Biochemist: Which surface of the target does this antibody Fv cover?

Structural biologist: A largely helical face of a plasmid stabilization system protein from Flavobacteriales. The heavy chain (HC) mainly covers a stretch of acidic and aromatic residues, and the light chain (LC) a stretch of basic and hydrophobic ones. Every structure and outcome here is computed, with nothing measured.

Biochemist: These are the starting sequences.

Target: MIYNLIIRDKAVFEIEDAFEFYESKTKGLGSRFLKIVHLYLYKIRKNPGYFPLKKDKIREAYIRKFPFIILYEIFNNTIVVYAVFHTSRDPQKK

Starting Fv: VH: QITLKESGPTLVKPTQTLTLTCTFSGFSLSTSGLRVSWIRQPPGKALEWLASIFQSGSKIYNPSLKSRLTVTKDTSKNQVVLTMTNMDPVDTATYYCARSENFNLAYWGQGTLVTVSS VL: DIQMTQSPSSLSTSVGDRVTITCRASQDIYFWLAWYQQKPGKAPKLLIYDATILQSGVASRFSGSGSGTDFTFTISSLQPEDVATYFCQQGFTYPLTFGQGTKLEIK

Modelled complex:
Amino acid sequence: MIYNLIIRDKAVFEIEDAFEFYESKTKGLGSRFLKIVHLYLYKIRKNPGYFPLKKDKIREAYIRKFPFIILYEIFNNTIVVYAVFHTSRDPQKK
Amino acid sequence: QITLKESGPTLVKPTQTLTLTCTFSGFSLSTSGLRVSWIRQPPGKALEWLASIFQSGSKIYNPSLKSRLTVTKDTSKNQVVLTMTNMDPVDTATYYCARSENFNLAYWGQGTLVTVSS
Amino acid sequence: DIQMTQSPSSLSTSVGDRVTITCRASQDIYFWLAWYQQKPGKAPKLLIYDATILQSGVASRFSGSGSGTDFTFTISSLQPEDVATYFCQQGFTYPLTFGQGTKLEIK
């Protein structure tokens, strides 16, 4: 089954903000971050049930090599990515 | 309806600086989600990505051209501006601005041909 | 930088024929590939994104397939209005890069 992947604007902006941050530190680091994010989005699209449930139907994918989490949900044939945020900003602790 | 339009000089002499403006309609630069790219196409040749400006105001440039390029935005005028220094006849191309959706170039301006010649 | 290589560089074929254009990436780009149509004197138009997804308003005779490094663009039955140059583009990372294009003509 091929899932539709929808990345909400908030998640897109979070990816872009992180890209800027890393690229400002070291040339090419933002591009490396973006490659890893895109790899994980590919993994999610290919096997959306692989990453664990966090709460209700929301799933968390922890990105290796960068301290970021992808939050998403599965709706029939569609995957909605809600957020891509730094692990220190985990809202569940509040 | 989202549209983009490039404007600026069509003839530039070698060594001069090119300034092109992309004006949007149907969408505001002040709303979230703005992602604009500049792309050029020499006559009969492949497209080349030049630069992008993100919603935050951050920019990224093609490394091969980075020293010659500046991109800025003016939210009040709904405009993005490209500046390219030290123009050369090899820079003759049609210049496009485009709005991105998730790293795809979903909306394109009509393009403007810039000829660099003495 | 990720290099994108298209083939063929040009193609001349008949109305109603099936057209196939290929695009190869120099490294794995998974599904982060788009296809564009550019008619003479016009700006490119996005046809397909994420390798296989048809952009809204695009005719169903256009399709894309592939993942990883090898991608295929297909016109199931060529129409007269499909005379154009077709480009692939990777969106996996910056710098964004394009294939050299395939010029499609009707004969």

Numbering runs sequentially along each chain, and residues without an HC or LC label belong to the target. What happens in the first step, HC Ser32Gly in CDR-H1?

Structural biologist: It roughly ties with the starting design, which remains our incumbent, the best so far. The serine only grazes target Phe13, and the glycine only grazes Asp9, so little seems to be at stake.

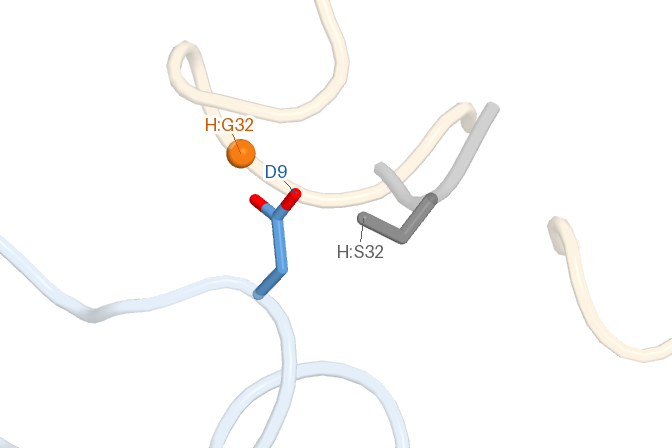
HC Ser32Gly near target Asp9, with the old binder laid onto the new pose, the old side chain gray, the new one orange and target residues blue. In every panel, a dashed line is a polar contact in that particular model; some don't hold up in repeat predictions, and the text doesn't count them.

Biochemist: And HC Gln55Ile, in CDR-H2?

Structural biologist: Again about level, so it is not kept. The glutamine rests against target Phe13, whereas isoleucine finds no lasting partner. New LC hydrogen bonds to Arg45 may offset that loss.

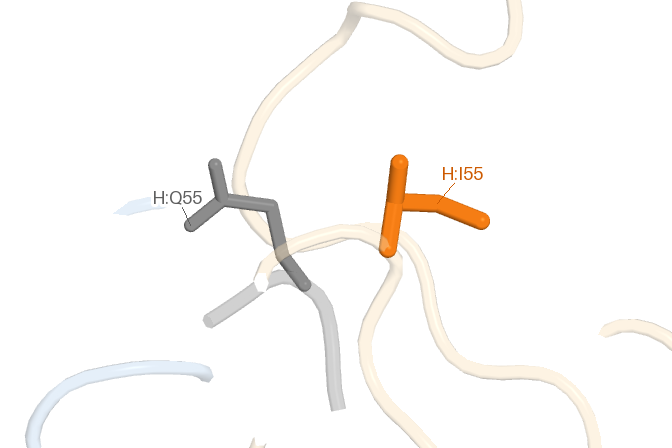
HC Gln55Ile, with the old binder laid onto the new pose.

Biochemist: What about LC Gly91Met, in CDR-L3?

Structural biologist: It matches the incumbent in silico and is set aside. Both residues merely brush target His38. Elsewhere, CDR-H3 gains contacts with Ile7, while packing on Leu34 and hydrogen bonds to Lys35 and Ser31 disappear, apparently an even trade.

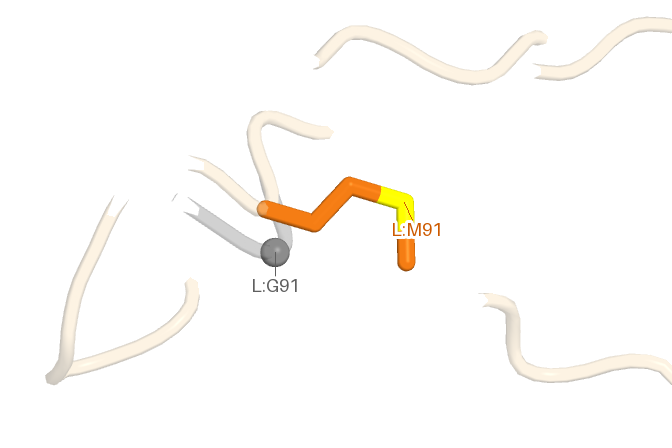
Close-up of LC Gly91Met.

Biochemist: How does HC Phe54Arg fare, in CDR-H2?

Structural biologist: There is no appreciable change, and phenylalanine stays. Its ring lies against target Glu16, while arginine forms salt bridges with Glu16 and Asp17 and leans on Phe13. The charge complements this acidic patch, but HC Ser58 loses its hydrogen bond to Glu20, and exposed salt bridges often do little more than repay the cost of displacing water.

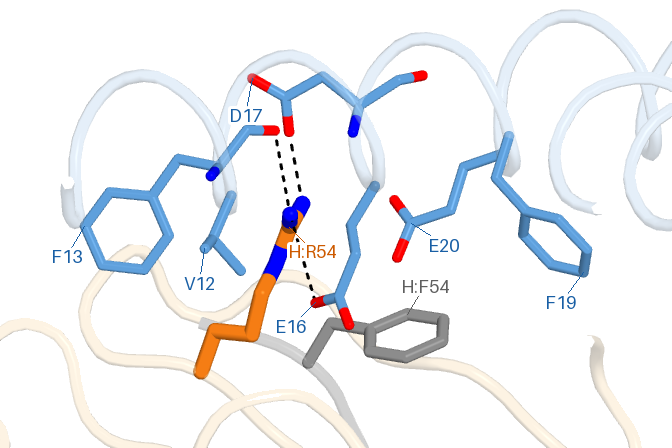
HC Phe54Arg with target Phe13, Glu16, Asp17 and their neighbours.

Biochemist: Next is LC Thr93Ser, in CDR-L3.

Structural biologist: That outperforms the start in silico and becomes the incumbent. Threonine hydrogen-bonds to the backbone of target Ser31 and packs against Lys35; serine, a methyl group smaller, just skims Lys35. HC Phe103 moves from Leu34 and His38 to Ile7, HC Asn102 bonds to the Ile7 backbone, and LC Phe31 picks up Leu41. Similar Ile7 contacts bring no benefit with LC Gly91Met, however, so the cause is unclear.

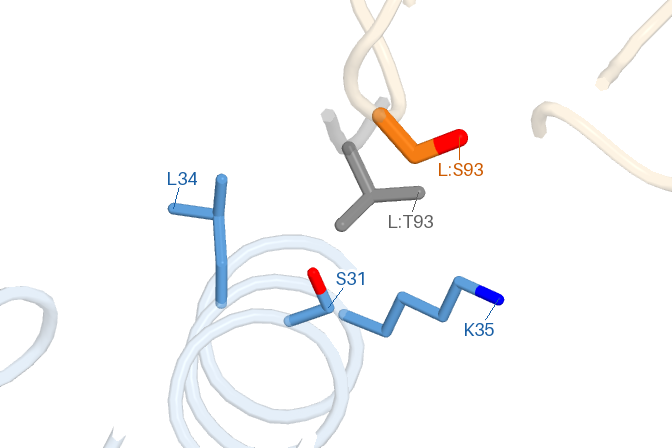
LC Thr93Ser beside target Ser31, Leu34 and Lys35.

Biochemist: On that background, what does LC Gly91Lys do?

Structural biologist: It underperforms in silico, so glycine stays. Like glycine, lysine hardly reaches target His38. CDR-H3 gains contacts with Leu5 and Val12, and LC Thr52 loses Ile2. Since methionine is tolerated here, an unpaired charge is a likelier problem than size.

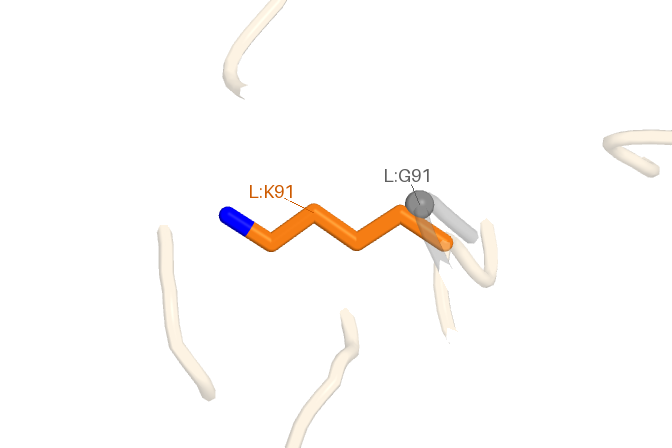
Close-up of LC Gly91Lys.

Biochemist: And HC Ser58Trp, in CDR-H2?

Structural biologist: This step outperforms the incumbent in silico and is carried forward. Serine touches only target Glu20, to which it hydrogen-bonds. Tryptophan gives up that bond but spreads across Phe19, Glu20, Glu23 and Ser24. The broader coverage probably explains the gain, since an indole can pack against both an aromatic ring and the methylene groups of glutamates.

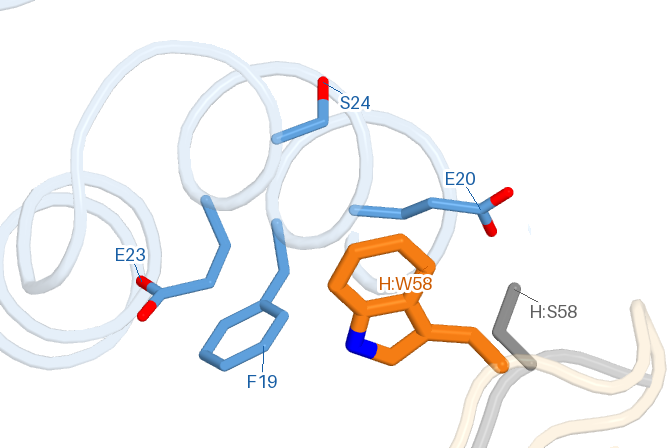
HC Ser58Trp with target Phe19, Glu20, Glu23 and Ser24.

Biochemist: What comes of LC Phe31Tyr, in CDR-L1?

Structural biologist: It underperforms by a wide margin in silico and is dropped. Phenylalanine nestles among target Leu41, Tyr42 and Arg45. With tyrosine, the complex cannot be modelled reliably. Perhaps the added hydroxyl has no room, but there are no trustworthy new contacts to check that against.

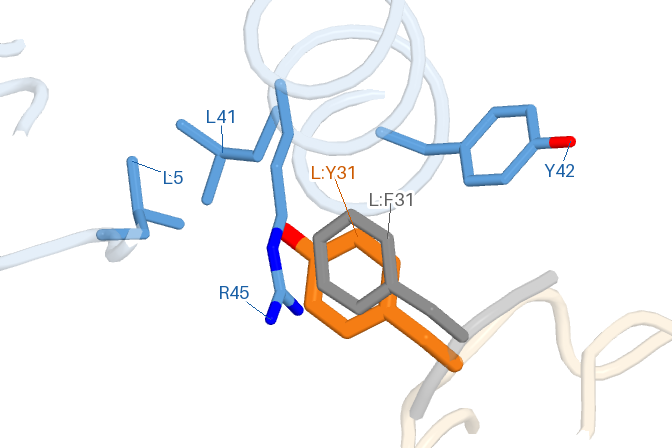
LC Phe31Tyr with target Leu5, Leu41, Tyr42 and Arg45.

Biochemist: How about HC Arg35Ala, in CDR-H1?

Structural biologist: In silico it underperforms heavily, so arginine is retained. Arginine makes a salt bridge with target Glu16, while alanine holds no stable contact. The binder shifts, and HC Phe54 comes away from Glu16 and Phe19. That suggests the charge pair helps position the heavy chain on the helix.

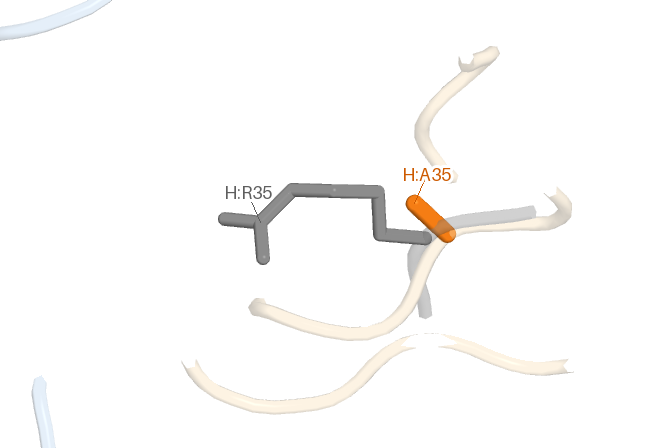
HC Arg35Ala, with the old binder laid onto the new pose.

Biochemist: Then HC Asn102Gln, in CDR-H3?

Structural biologist: Glutamine outperforms asparagine in silico and joins the incumbent. Both amides pack against target Ile7 and hydrogen-bond to its backbone, but glutamine also reaches Ile6. The extra methylene seems to add coverage of this strand while preserving the polar contact. The backbone of HC Gln55 also gains a bond to Glu16.

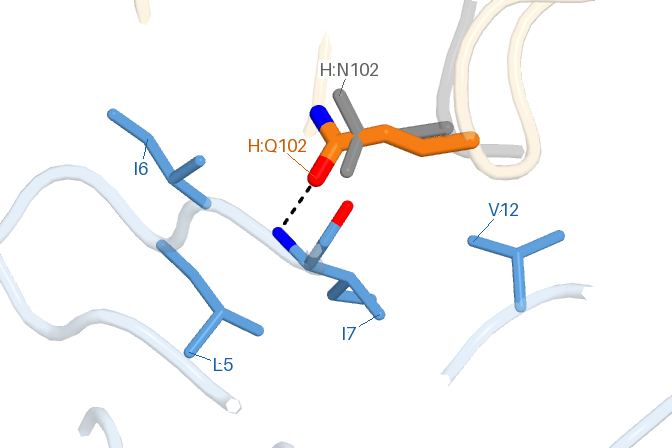
HC Asn102Gln beside target Leu5, Ile6, Ile7 and Val12.

Biochemist: What does HC Phe54Lys give?

Structural biologist: A design that greatly underperforms in silico and is discarded. In this incumbent, the ring contacts both target Glu16 and Phe19. Lysine forms a salt bridge with Glu16 but leaves Phe19, and neighbouring CDR-H2 contacts with Glu16, Glu20 and Glu23 go too. Arginine's earlier tie comes in a design where the ring has no Phe19 contact to lose, which may explain the difference.

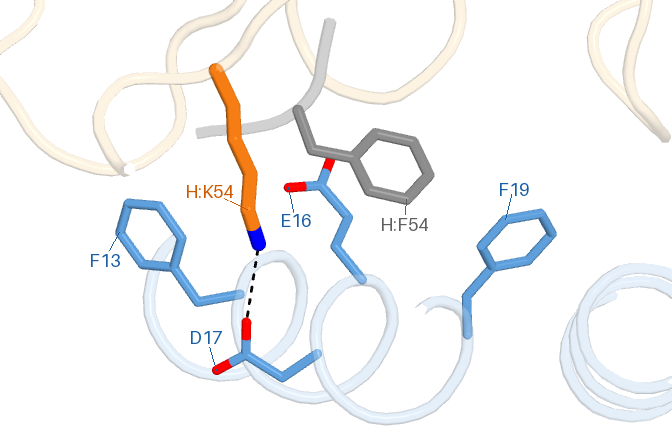
HC Phe54Lys with target Phe13, Glu16, Asp17 and Phe19.

Biochemist: And HC Ile60Met, further along CDR-H2?

Structural biologist: It underperforms in silico, leaving the incumbent in place. Either side chain sits against target Phe19. HC Arg35 loses its packing on Glu16, and HC Gln55 its bond there, but the contacts offer no firm explanation.

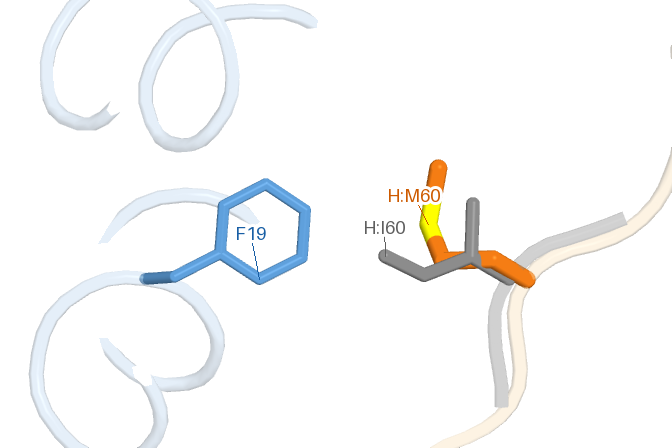
HC Ile60Met next to target Phe19.

Biochemist: What about LC Phe92Pro, in CDR-L3?

Structural biologist: Proline underperforms in silico and is not adopted. Phenylalanine lies against target Lys35 and His38, and its backbone hydrogen-bonds to His38. Proline keeps only the His38 packing. It is smaller, constrains the loop and has no backbone NH, any of which could contribute.

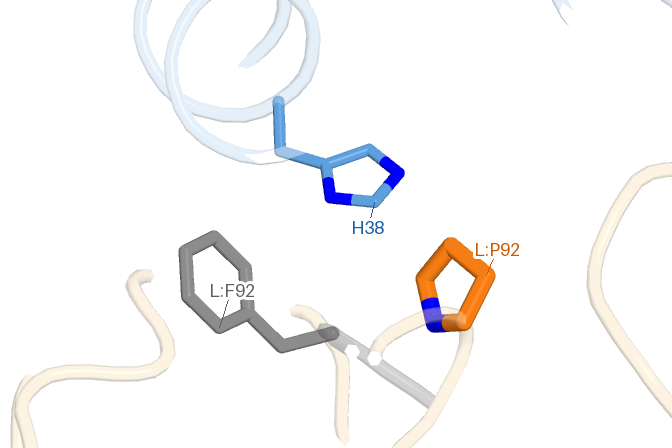
LC Phe92Pro near target His38, with the old binder laid onto the new pose.

Biochemist: How does HC Phe54Gly compare?

Structural biologist: It underperforms severely in silico, so the ring stays. Glycine has no side chain to replace the packing against target Glu16 and Phe19, and HC Trp58 loses Ser24. A gap at the interface and a looser loop are both plausible costs.

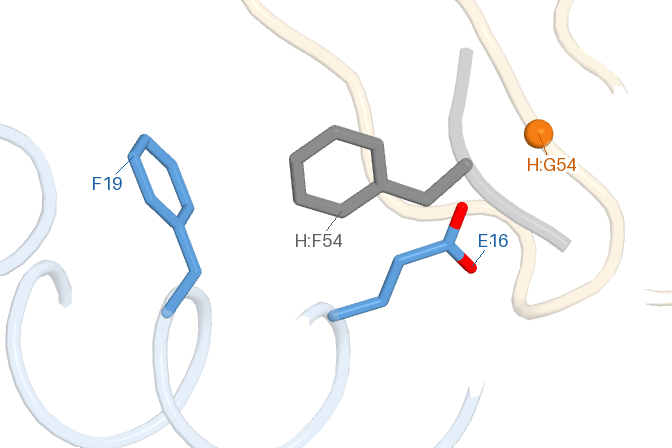
HC Phe54Gly with target Glu16 and Phe19.

Biochemist: And HC Trp58Arg?

Structural biologist: The incumbent far outperforms it in silico and stands. Arginine forms salt bridges with target Asp17 and Glu20 and touches Phe13, but abandons tryptophan's contacts with Phe19, Glu23 and Ser24. HC Phe54 loses Phe19 as well. Complementary charge apparently cannot replace that aromatic coverage.

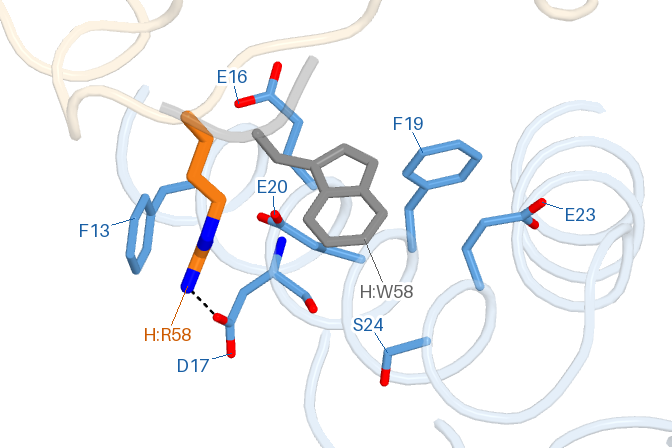
HC Trp58Arg among target residues including Phe13, Asp17, Phe19, Glu20 and Glu23.

Biochemist: What happens with LC Asp50Lys, in CDR-L2?

Structural biologist: It underperforms sharply in silico and is rejected. The aspartate's backbone hydrogen-bonds to target Arg45. With lysine, the binder adopts a different pose, in which the new residue contacts Val12 and bonds to the Ile7 backbone. Repulsion from Arg45 may disfavor the original arrangement.

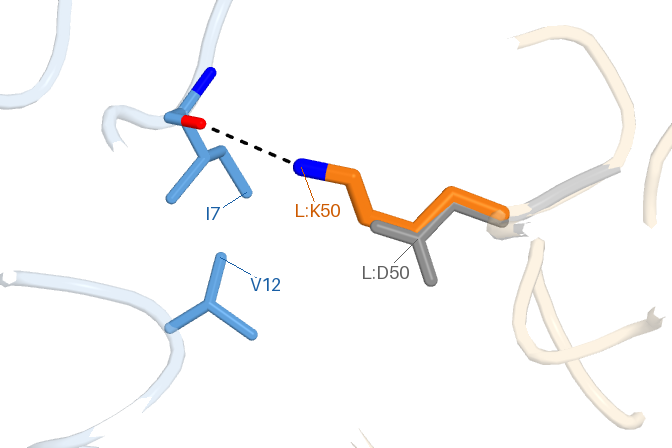
LC Asp50Lys with target Ile7 and Val12, the old binder laid onto the new pose.

Biochemist: And HC Ile60Leu?

Structural biologist: It comes out about even, and isoleucine is kept. Leucine preserves the packing against target Phe19. The same Glu16 contacts vanish as with methionine, so those losses probably do not explain methionine's result. This spot may prefer a branched, less flexible side chain.

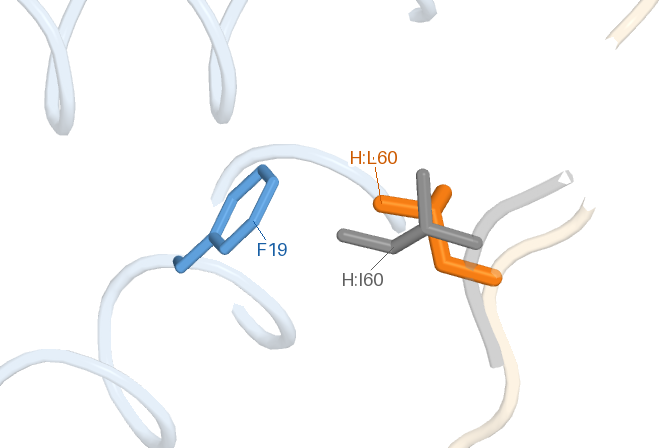
HC Ile60Leu next to target Phe19.

Biochemist: What about HC Phe54Leu?

Structural biologist: That edit underperforms in silico and is left out. Leucine still meets target Glu16 and Phe19, though the HC Gln55 backbone bond to Glu16 is lost. The setback is smaller than with lysine or glycine, suggesting that an aliphatic group partly substitutes for the flat ring.

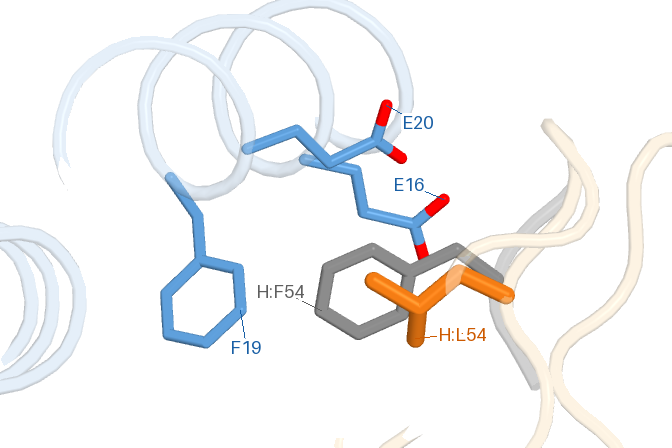
HC Phe54Leu with target Glu16, Phe19 and Glu20.

Biochemist: Which design is best overall?

Structural biologist: The one carrying HC Ser58Trp/Asn102Gln and LC Thr93Ser. It far outperforms the start in silico, and its interface is predicted with confidence.

Final Fv: VH: QITLKESGPTLVKPTQTLTLTCTFSGFSLSTSGLRVSWIRQPPGKALEWLASIFQSGWKIYNPSLKSRLTVTKDTSKNQVVLTMTNMDPVDTATYYCARSEQFNLAYWGQGTLVTVSS VL: DIQMTQSPSSLSTSVGDRVTITCRASQDIYFWLAWYQQKPGKAPKLLIYDATILQSGVASRFSGSGSGTDFTFTISSLQPEDVATYFCQQGFSYPLTFGQGTKLEIK

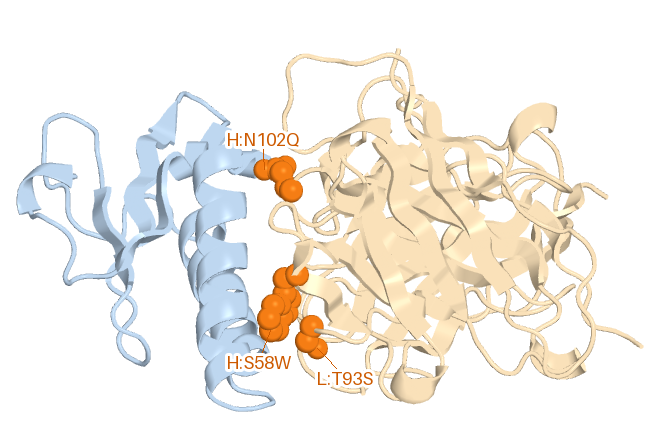
The whole final complex, with the target pale blue, the binder pale orange and side chains that differ from the start as orange spheres.

Biochemist: So what does this target want from a binder?

Structural biologist: Along the acidic helix, the predictions favor broad packing around target Phe19: phenylalanine at HC 54, tryptophan at HC 58, and isoleucine or leucine at HC 60, with HC Arg35 pairing with Glu16. At the strand, they favor glutamine at HC 102, long enough to reach Ile6 while bonding to the Ile7 backbone.

From target Lys35 to Arg45, the modelled interface rests on aromatics, notably LC Phe31 and LC Phe92. LC Tyr30 and LC Trp32 also pack there, though no edit tests them. Serine is preferred to threonine at LC 93, for uncertain reasons.

The predictions argue against lysine at LC 50 or LC 91, tyrosine at LC 31, proline at LC 92, methionine at HC 60 and alanine at HC 35. They also discourage trading the CDR-H2 rings that cover Phe19 for smaller or positively charged side chains, however acidic the surrounding surface looks.